# Replacing residues in a minibinder against the protease Prp

The target was the ribosomal processing cysteine protease Prp from Acholeplasmataceae.

Target sequence: MIKYQVLKKNDSITHVSVNGHALYDRSGKDIVCASVSTAIIVTVNALEALGQNQTIDFVIEEGNFKLDVKNSNDIVNGLLNNLEYTLDELKKQYPKYIKNQKER

Starting binder sequence: HLKEFIKRQYSHVMEVVKDDPEVAEELEEIKEEFLERFAEAEENGGDKGEKEEIFIEFTAALLRIILRFPRKKKKSS

In silico complex, binder last:
Amino acid sequence: MIKYQVLKKNDSITHVSVNGHALYDRSGKDIVCASVSTAIIVTVNALEALGQNQTIDFVIEEGNFKLDVKNSNDIVNGLLNNLEYTLDELKKQYPKYIKNQKER
Amino acid sequence: HLKEFIKRQYSHVMEVVKDDPEVAEELEEIKEEFLERFAEAEENGGDKGEKEEIFIEFTAALLRIILRFPRKKKKSS
Repeated sequence: MIKYQVLKKNDSITHVSVNGHALYDRSGKDIVCASVSTAIIVTVNALEALGQNQTIDFVIEEGNFKLDVKNSNDIVNGLLNNLEYTLDELKKQYPKYIKNQKER
Repeated sequence: HLKEFIKRQYSHVMEVVKDDPEVAEELEEIKEEFLERFAEAEENGGDKGEKEEIFIEFTAALLRIILRFPRKKKKSS
């Protein structure tokens, strides 16, 4: 199971975490894991290309992603809101394999 | 800078969707569209804010491609 969490303050994202494995298929063939990982990588690469290395901190490891926002701005919020939307939509497609930790 | 960014992002998404020719073609069209938009912005002397918007829109378009490629275990029979 992949678990993700998005924390916000004043409608701005301050933290994103994604942990675990979908176990939808075997490692290397798991399209659910691949889709989540690619969404993260694409977003982080865009943040870096747009000069956000000093406004955020992040860690990407096998089965573990964490991002903290040090200084919010429209670029960071735009990219992270889009990542949240994508994770929410992937959860709708794979409800057995992806869970939002803030879901009630 | 811009062309290298587009190529890098395209490669990541193509690895996910390459086994679906229809989605892979859509990704190719998005790449070509944004290459043209970047080139136009460069030629017209677009400011930094215009180029940043193109980066963000390209990223959003890539994520929509990932969403349009659901590999559900749906039995088609």

All structures and binding effects here were computed, so experiments might show something different.

## Step 1: H12L, E52Q, K74R

Binder H12 lay against target I41 and binder E52 against target L50, while binder K74 had no lasting contact. With H12L, E52Q and K74R, the binder was predicted to grip the target better.

L12 added target V42, and Q52 added target I75. A nonpolar leucine and an uncharged glutamine plausibly suited these hydrophobic neighbors, though no replacement was tested alone. This variant became the parent, the design on which further replacements were made.

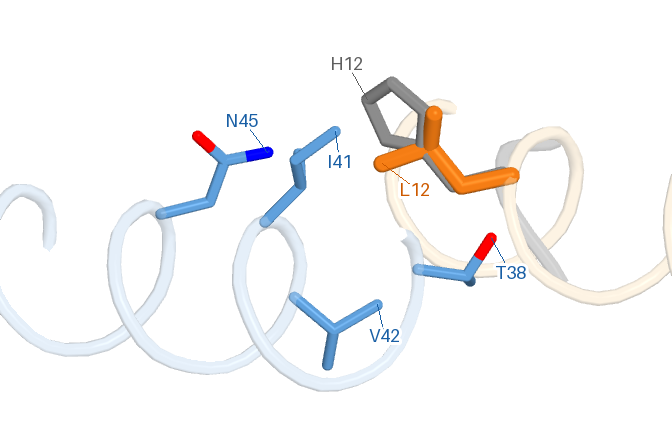
H12L, with the old side chain in gray, the new in orange, and target T38, I41, V42 and N45 in blue. Dashes in these pictures mark polar contacts in a single prediction; a bond that most other predictions lack is treated as absent in the text.

## Step 2: F5Y, Q9F, A60M

Binder F5 covered target N45, A46 and A49, Q9 hydrogen-bonded to target N45 and the V42 backbone, and A60 grazed target N82. The variant was expected to show far weaker binding than the parent.

It could not be placed reliably on the target and was dropped. One possible cause was that phenylalanine at position 9 added bulk and could not make glutamine's hydrogen bonds.

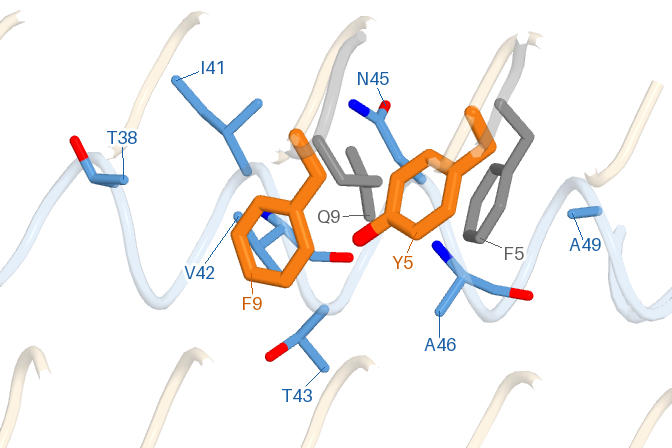
F5Y and Q9F laid onto the parent's pose, near target V42, N45, A46 and A49.

## Step 3: F55Y, R71K

Binder F55 rested on target A49 and L50, and binder R71 had no steady partner. According to the structural model, F55Y with R71K increased binding.

Y55 kept the same neighbors, and K71 reached target Q93. That added contact may have helped, but the two effects could not be separated. Both replacements were kept.

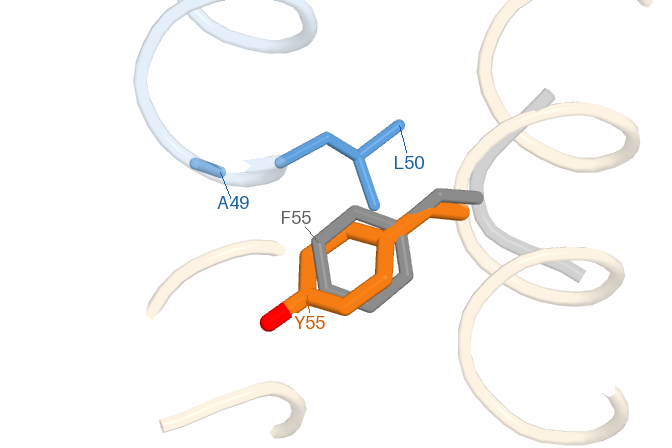
F55Y beside target A49 and L50.

## Step 4: P70M

Binder P70 touched only target Y94, through packing and a backbone hydrogen bond. Relative to the parent, P70M was predicted to be beneficial for binding.

M70 kept that bond and nestled among target I31, V32, S35, L90 and Y94. Its long, flexible side chain probably filled a largely hydrophobic pocket beyond proline's reach. Although binder L67 and K71 lost contact with target Q93, M70 joined the parent.

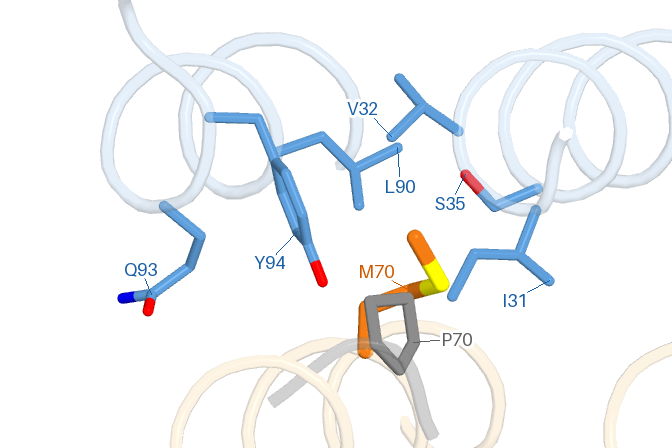
P70M among target I31, V32, S35, L90 and Y94.

## Step 5: L63N, M70Y

Binder L63 met target A39, N82 and T86, while M70 occupied its pocket. When placed in the parent, L63N and M70Y shifted computed binding very unfavorably.

N63 retained only target T86, and Y70 lost target V32, S35 and the hydrogen bond to Y94. A polar asparagine and a rigid ring may each have fitted poorly. Neither was kept.

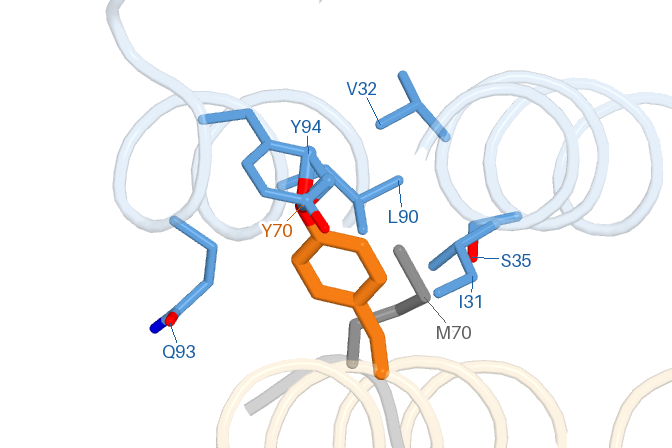
M70Y among target I31, V32, S35, L90 and Y94.

## Step 6: Q9N, M70A

Binder Q9 hydrogen-bonded to target V42 and N45, and M70 filled the pocket. The variant's modelled engagement with the target remained about steady.

N9 kept the bond to target N45, while A70 kept only its backbone bond to target Y94. New packing elsewhere, including binder I56 on target L50 and binder T59 on target V42, may have offset the emptied pocket. The parent stayed.

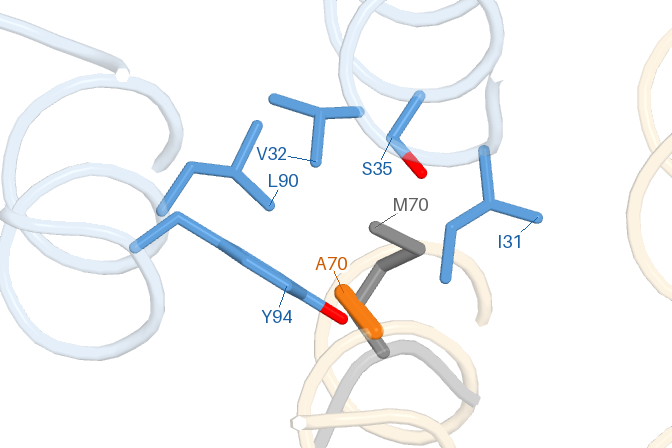
M70A among target I31, V32, S35, L90 and Y94.

## Step 7: Q9N, K73V

Binder Q9 bonded to target V42 and N45, and binder K73 leaned on target I31. With Q9N and K73V, the binder was predicted to grip better.

N9 lost the bond to the target's V42 backbone but kept the one to N45, and V73 merely brushed target Y24, I31 and Y94. Binder I56 and T59 gained the same packing as in step 6, now with M70 present. The shorter amide perhaps let the helices settle closer, though V73 may also have contributed. Both were carried forward.

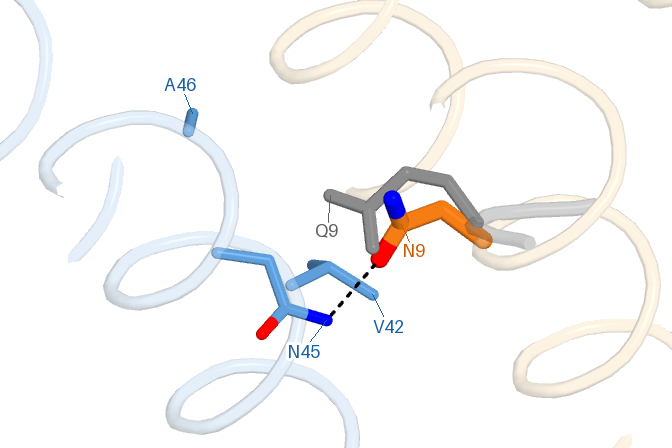
Q9N beside target V42, N45 and A46.

## Step 8: M70R

Binder M70 sat among target I31, V32, S35, L90 and Y94. The M70R variant was expected to bind far more weakly than the parent.

R70 contacted only target Q93, and binder R74 lost its hydrogen bonds to target Q93 and Y94. The pocket apparently could not accommodate this long, charged side chain, so methionine stayed.

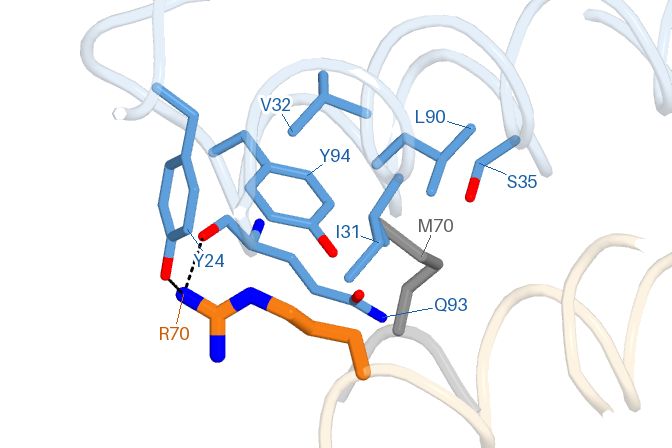
M70R near target I31, S35, L90, Q93 and Y94.

## Step 9: R8P, L67F, R74D

Binder R8 skimmed target N45, L67 lay against target Y85, T86, E89 and L90, and R74 bonded to target Q93 and Y94. According to the structural model, the replacements greatly decreased binding.

F67 retained only target E89, whereas D74 still bonded to both partners. P8 made no steady contact and may have distorted the first helix, since proline lacks a backbone NH. Either that or the lost packing could explain the result. All three were discarded.

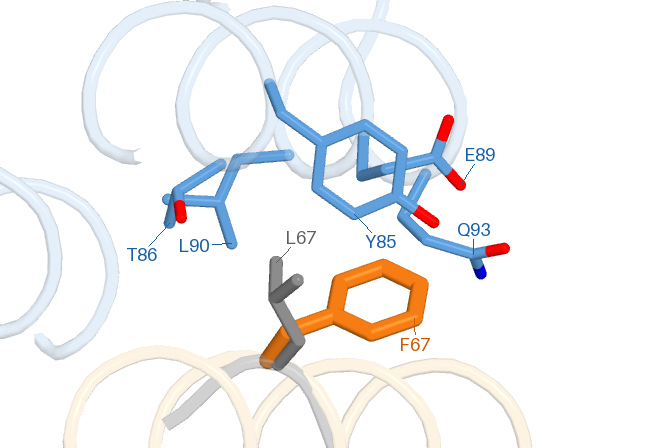
L67F beside target Y85, T86, E89 and L90.

## Step 10: R8K, L63F

Binder R8 grazed target N45, and L63 touched target A39, N82 and T86. Relative to the parent, the pair was predicted to be neutral for binding.

K8 stayed peripheral. F63 added target V42, but binder I56, T59 and I66 lost some packing, suggesting that the ring fitted at its neighbors' expense. The parent was retained.

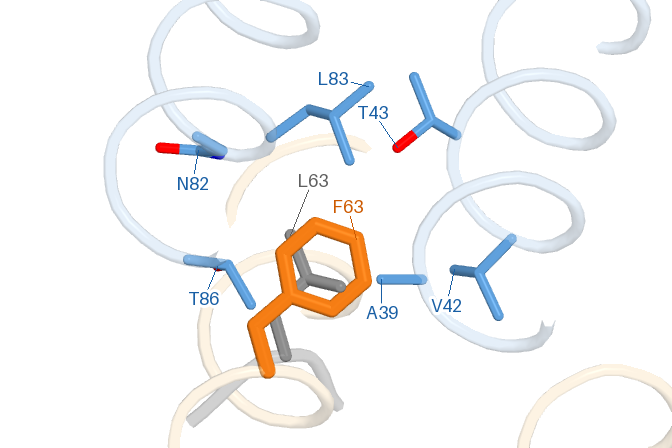
L63F among target A39, V42, N82 and T86.

## Step 11: R8K

Binder R8 made only glancing contact with target N45. Placed alone in the parent, R8K left computed binding about where it was.

K8 was just as marginal, so exchanging positive side chains at the rim probably mattered little. It was not adopted.

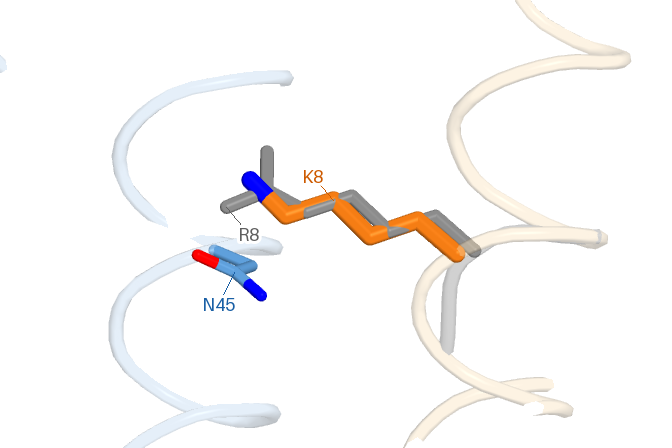
R8K near target N45.

## Step 12: T59V, A60V

Binder T59 sat against target V42, A46 and L79, and A60 brushed target N82. The variant's predicted engagement held roughly steady.

V59 lost target A46, while V60 took over target N82 from binder L63. The valines seemed only to redistribute packing and were not kept.

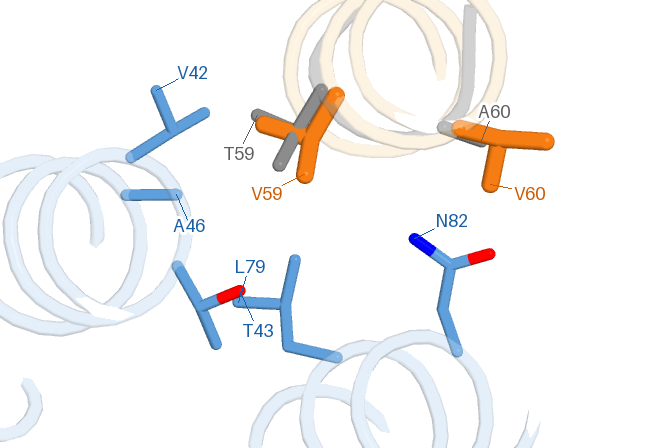
T59V and A60V near target V42, A46, L79 and N82.

## Step 13: T59Y, L63Q

Binder T59 touched target V42, A46 and L79, and L63 touched target A39, N82 and T86. With T59Y and L63Q, the modelled grip was about the same.

Y59 hydrogen-bonded to target T43 and the L79 backbone, and Q63 to target T43, T86 and the A39 backbone. Polar groups must shed water to form such bonds, a cost that may have cancelled the gain. The parent stood.

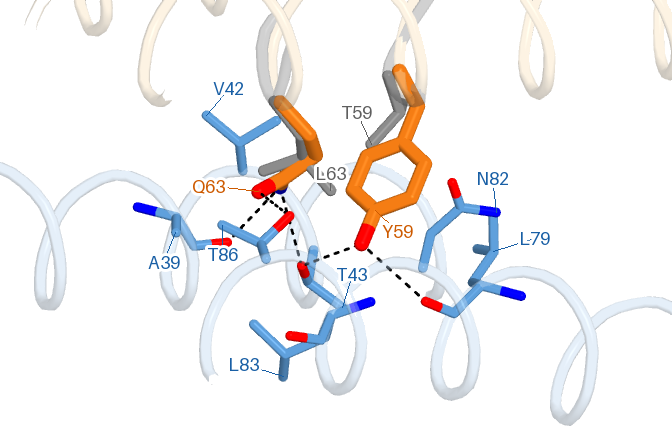
T59Y and L63Q among target A39, T43, L79 and T86.

## Step 14: R8K, T59V, S77Q

Binder R8 and S77 grazed target N45 and Y24, respectively, and T59 met target V42, A46 and L79. The variant was expected to bind on par with the parent.

K8 and Q77 remained marginal, and V59 held only target L79, suggesting a forgiving position. None was carried forward.

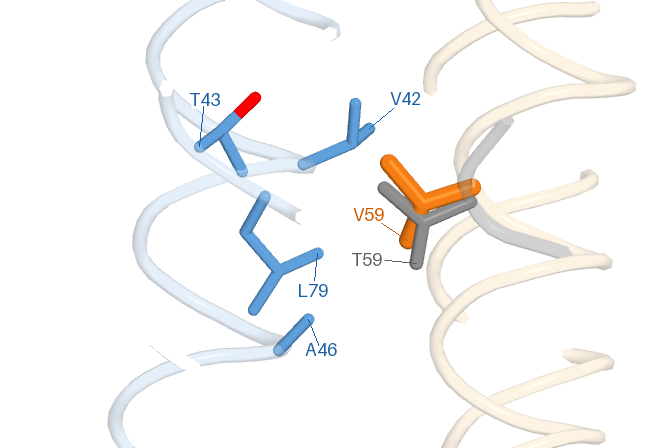
T59V near target V42, T43, A46 and L79.

## Step 15: N9W, M70V, V73I

Binder N9 bonded to target N45, M70 filled the pocket, and V73 skimmed target Y24, I31 and Y94. According to the structural model, the replacements sharply decreased binding.

No reliable complex emerged, and the variant was dropped. Tryptophan may have crowded position 9, as suspected for phenylalanine, but there were no contacts to check this against.

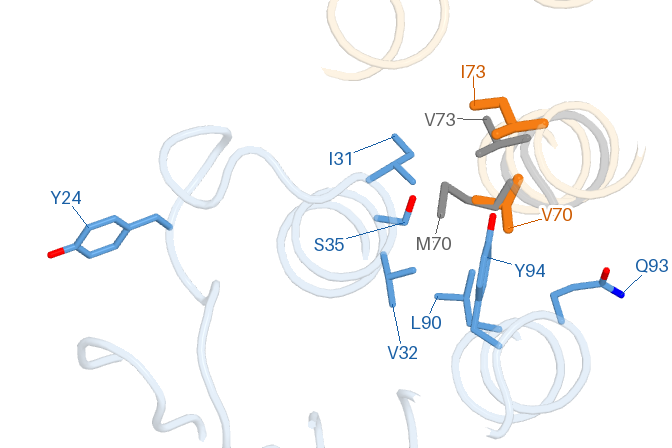
M70V and V73I near target Y24, I31, L90 and Y94.

## Step 16: F5A

Binder F5 covered target N45, A46 and A49. Relative to the parent, F5A was predicted to be neutral.

A5 scarcely reached target A49, but binder L2 picked up that residue and binder Y55 gained target A46, perhaps compensating for the missing ring. F5 stayed.

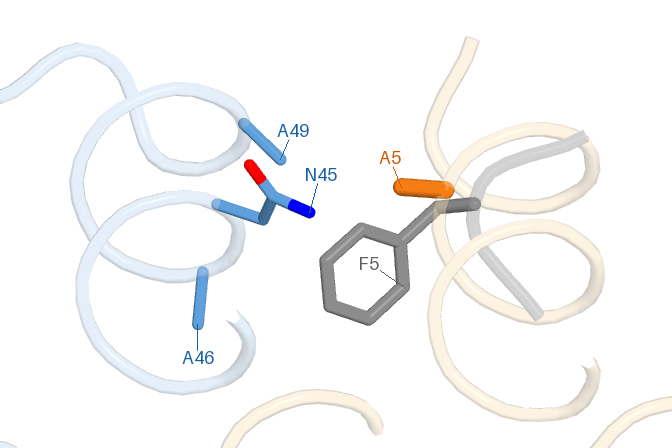
F5A beside target N45, A46 and A49.

## Step 17: V13M, M70Y

Binder V13 lightly touched target T38 and V42, and M70 lay in the pocket. Placed in the parent, V13M and M70Y shifted predicted binding steeply downward.

The binder's placement was uncertain, and the pair was rejected. Together with step 5, this cast suspicion on tyrosine at position 70, although it was never tested alone.

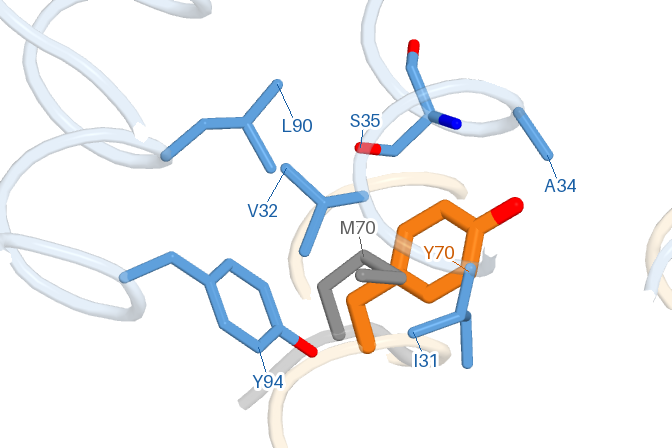
M70Y near target I31, V32, S35, L90 and Y94.

## Step 18: Q52M, L62E, R74K

Binder Q52 contacted target L50 and I75, L62 rested on target V42, and R74 bonded to target Q93 and Y94. The variant's computed engagement faded greatly.

M52 kept its partners, but E62 hardly reached target V42, and K74 lost target Y94. A charge facing a hydrophobic surface was one plausible cause, and the lost hold on Y94 another. The parent remained.

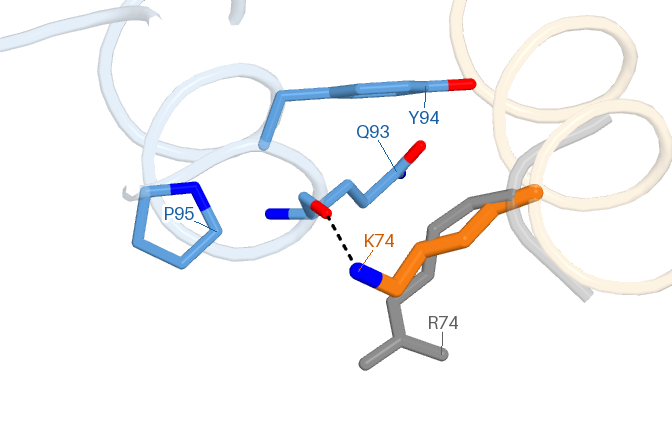
R74K beside target Q93, Y94 and P95.

## Step 19: Y55R, M70E, R74K

Binder Y55 lay on target A49 and L50, M70 filled the pocket, and R74 held target Q93 and Y94. With these replacements, the binder was predicted to grip worse.

R55 kept its neighbors, and K74 again lost target Y94. E70 hydrogen-bonded to target S35 and Y94 but gave up I31 and V32, and those bonds may not have repaid the burial of a charge. The variant was set aside.

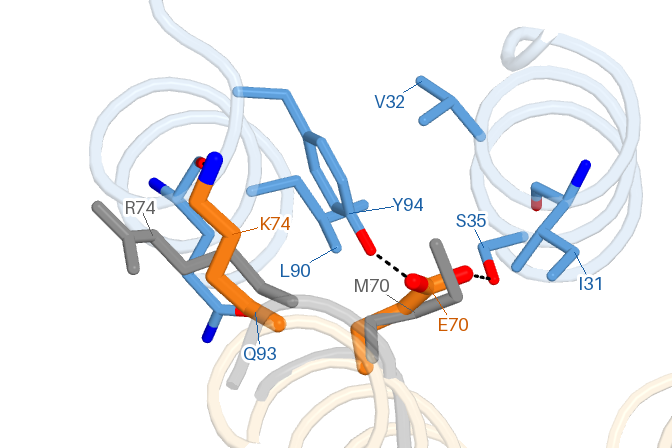
M70E and R74K near target I31, V32, S35, Q93 and Y94.

## The resulting design and what the predictions favored

The best design came from step 7. It carried Q9N, H12L, E52Q, F55Y, P70M, R71K, K73V and K74R, and was predicted to bind far better than the start, with a confidently modelled interface.

Final binder sequence: HLKEFIKRNYSLVMEVVKDDPEVAEELEEIKEEFLERFAEAEENGGDKGEKQEIYIEFTAALLRIILRFMKKVRKSS

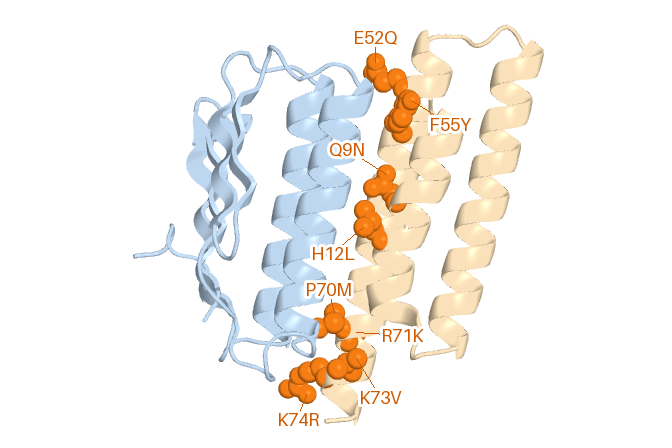
The final complex, with the target in pale blue, the binder in pale orange and side chains that differ from the start as orange spheres.

The predictions favored a flexible, nonpolar methionine at binder position 70, reaching target I31, V32, S35, L90 and Y94. On the same helix, aliphatic L62, L63, I66 and L67 covered the surface around target A39, V42 and T86, while binder R74 bonded to target Q93 and Y94. The favored design also placed a small amide at position 9 beside target N45, leucine at 12 against target V42, and uncharged Q52 and Y55 against target L50.

Binder positions 5 and 59 tolerated varied side chains, position 8 accepted lysine, and extra hydrogen bonds from 59 and 63 brought no predicted gain. The clearest thing to avoid was arginine at 70. On the weaker evidence of combined replacements, the predictions also disfavored aromatic rings at 9, 67 and 70, glutamate at 62 or 70, asparagine at 63, lysine at 74 and proline at 8.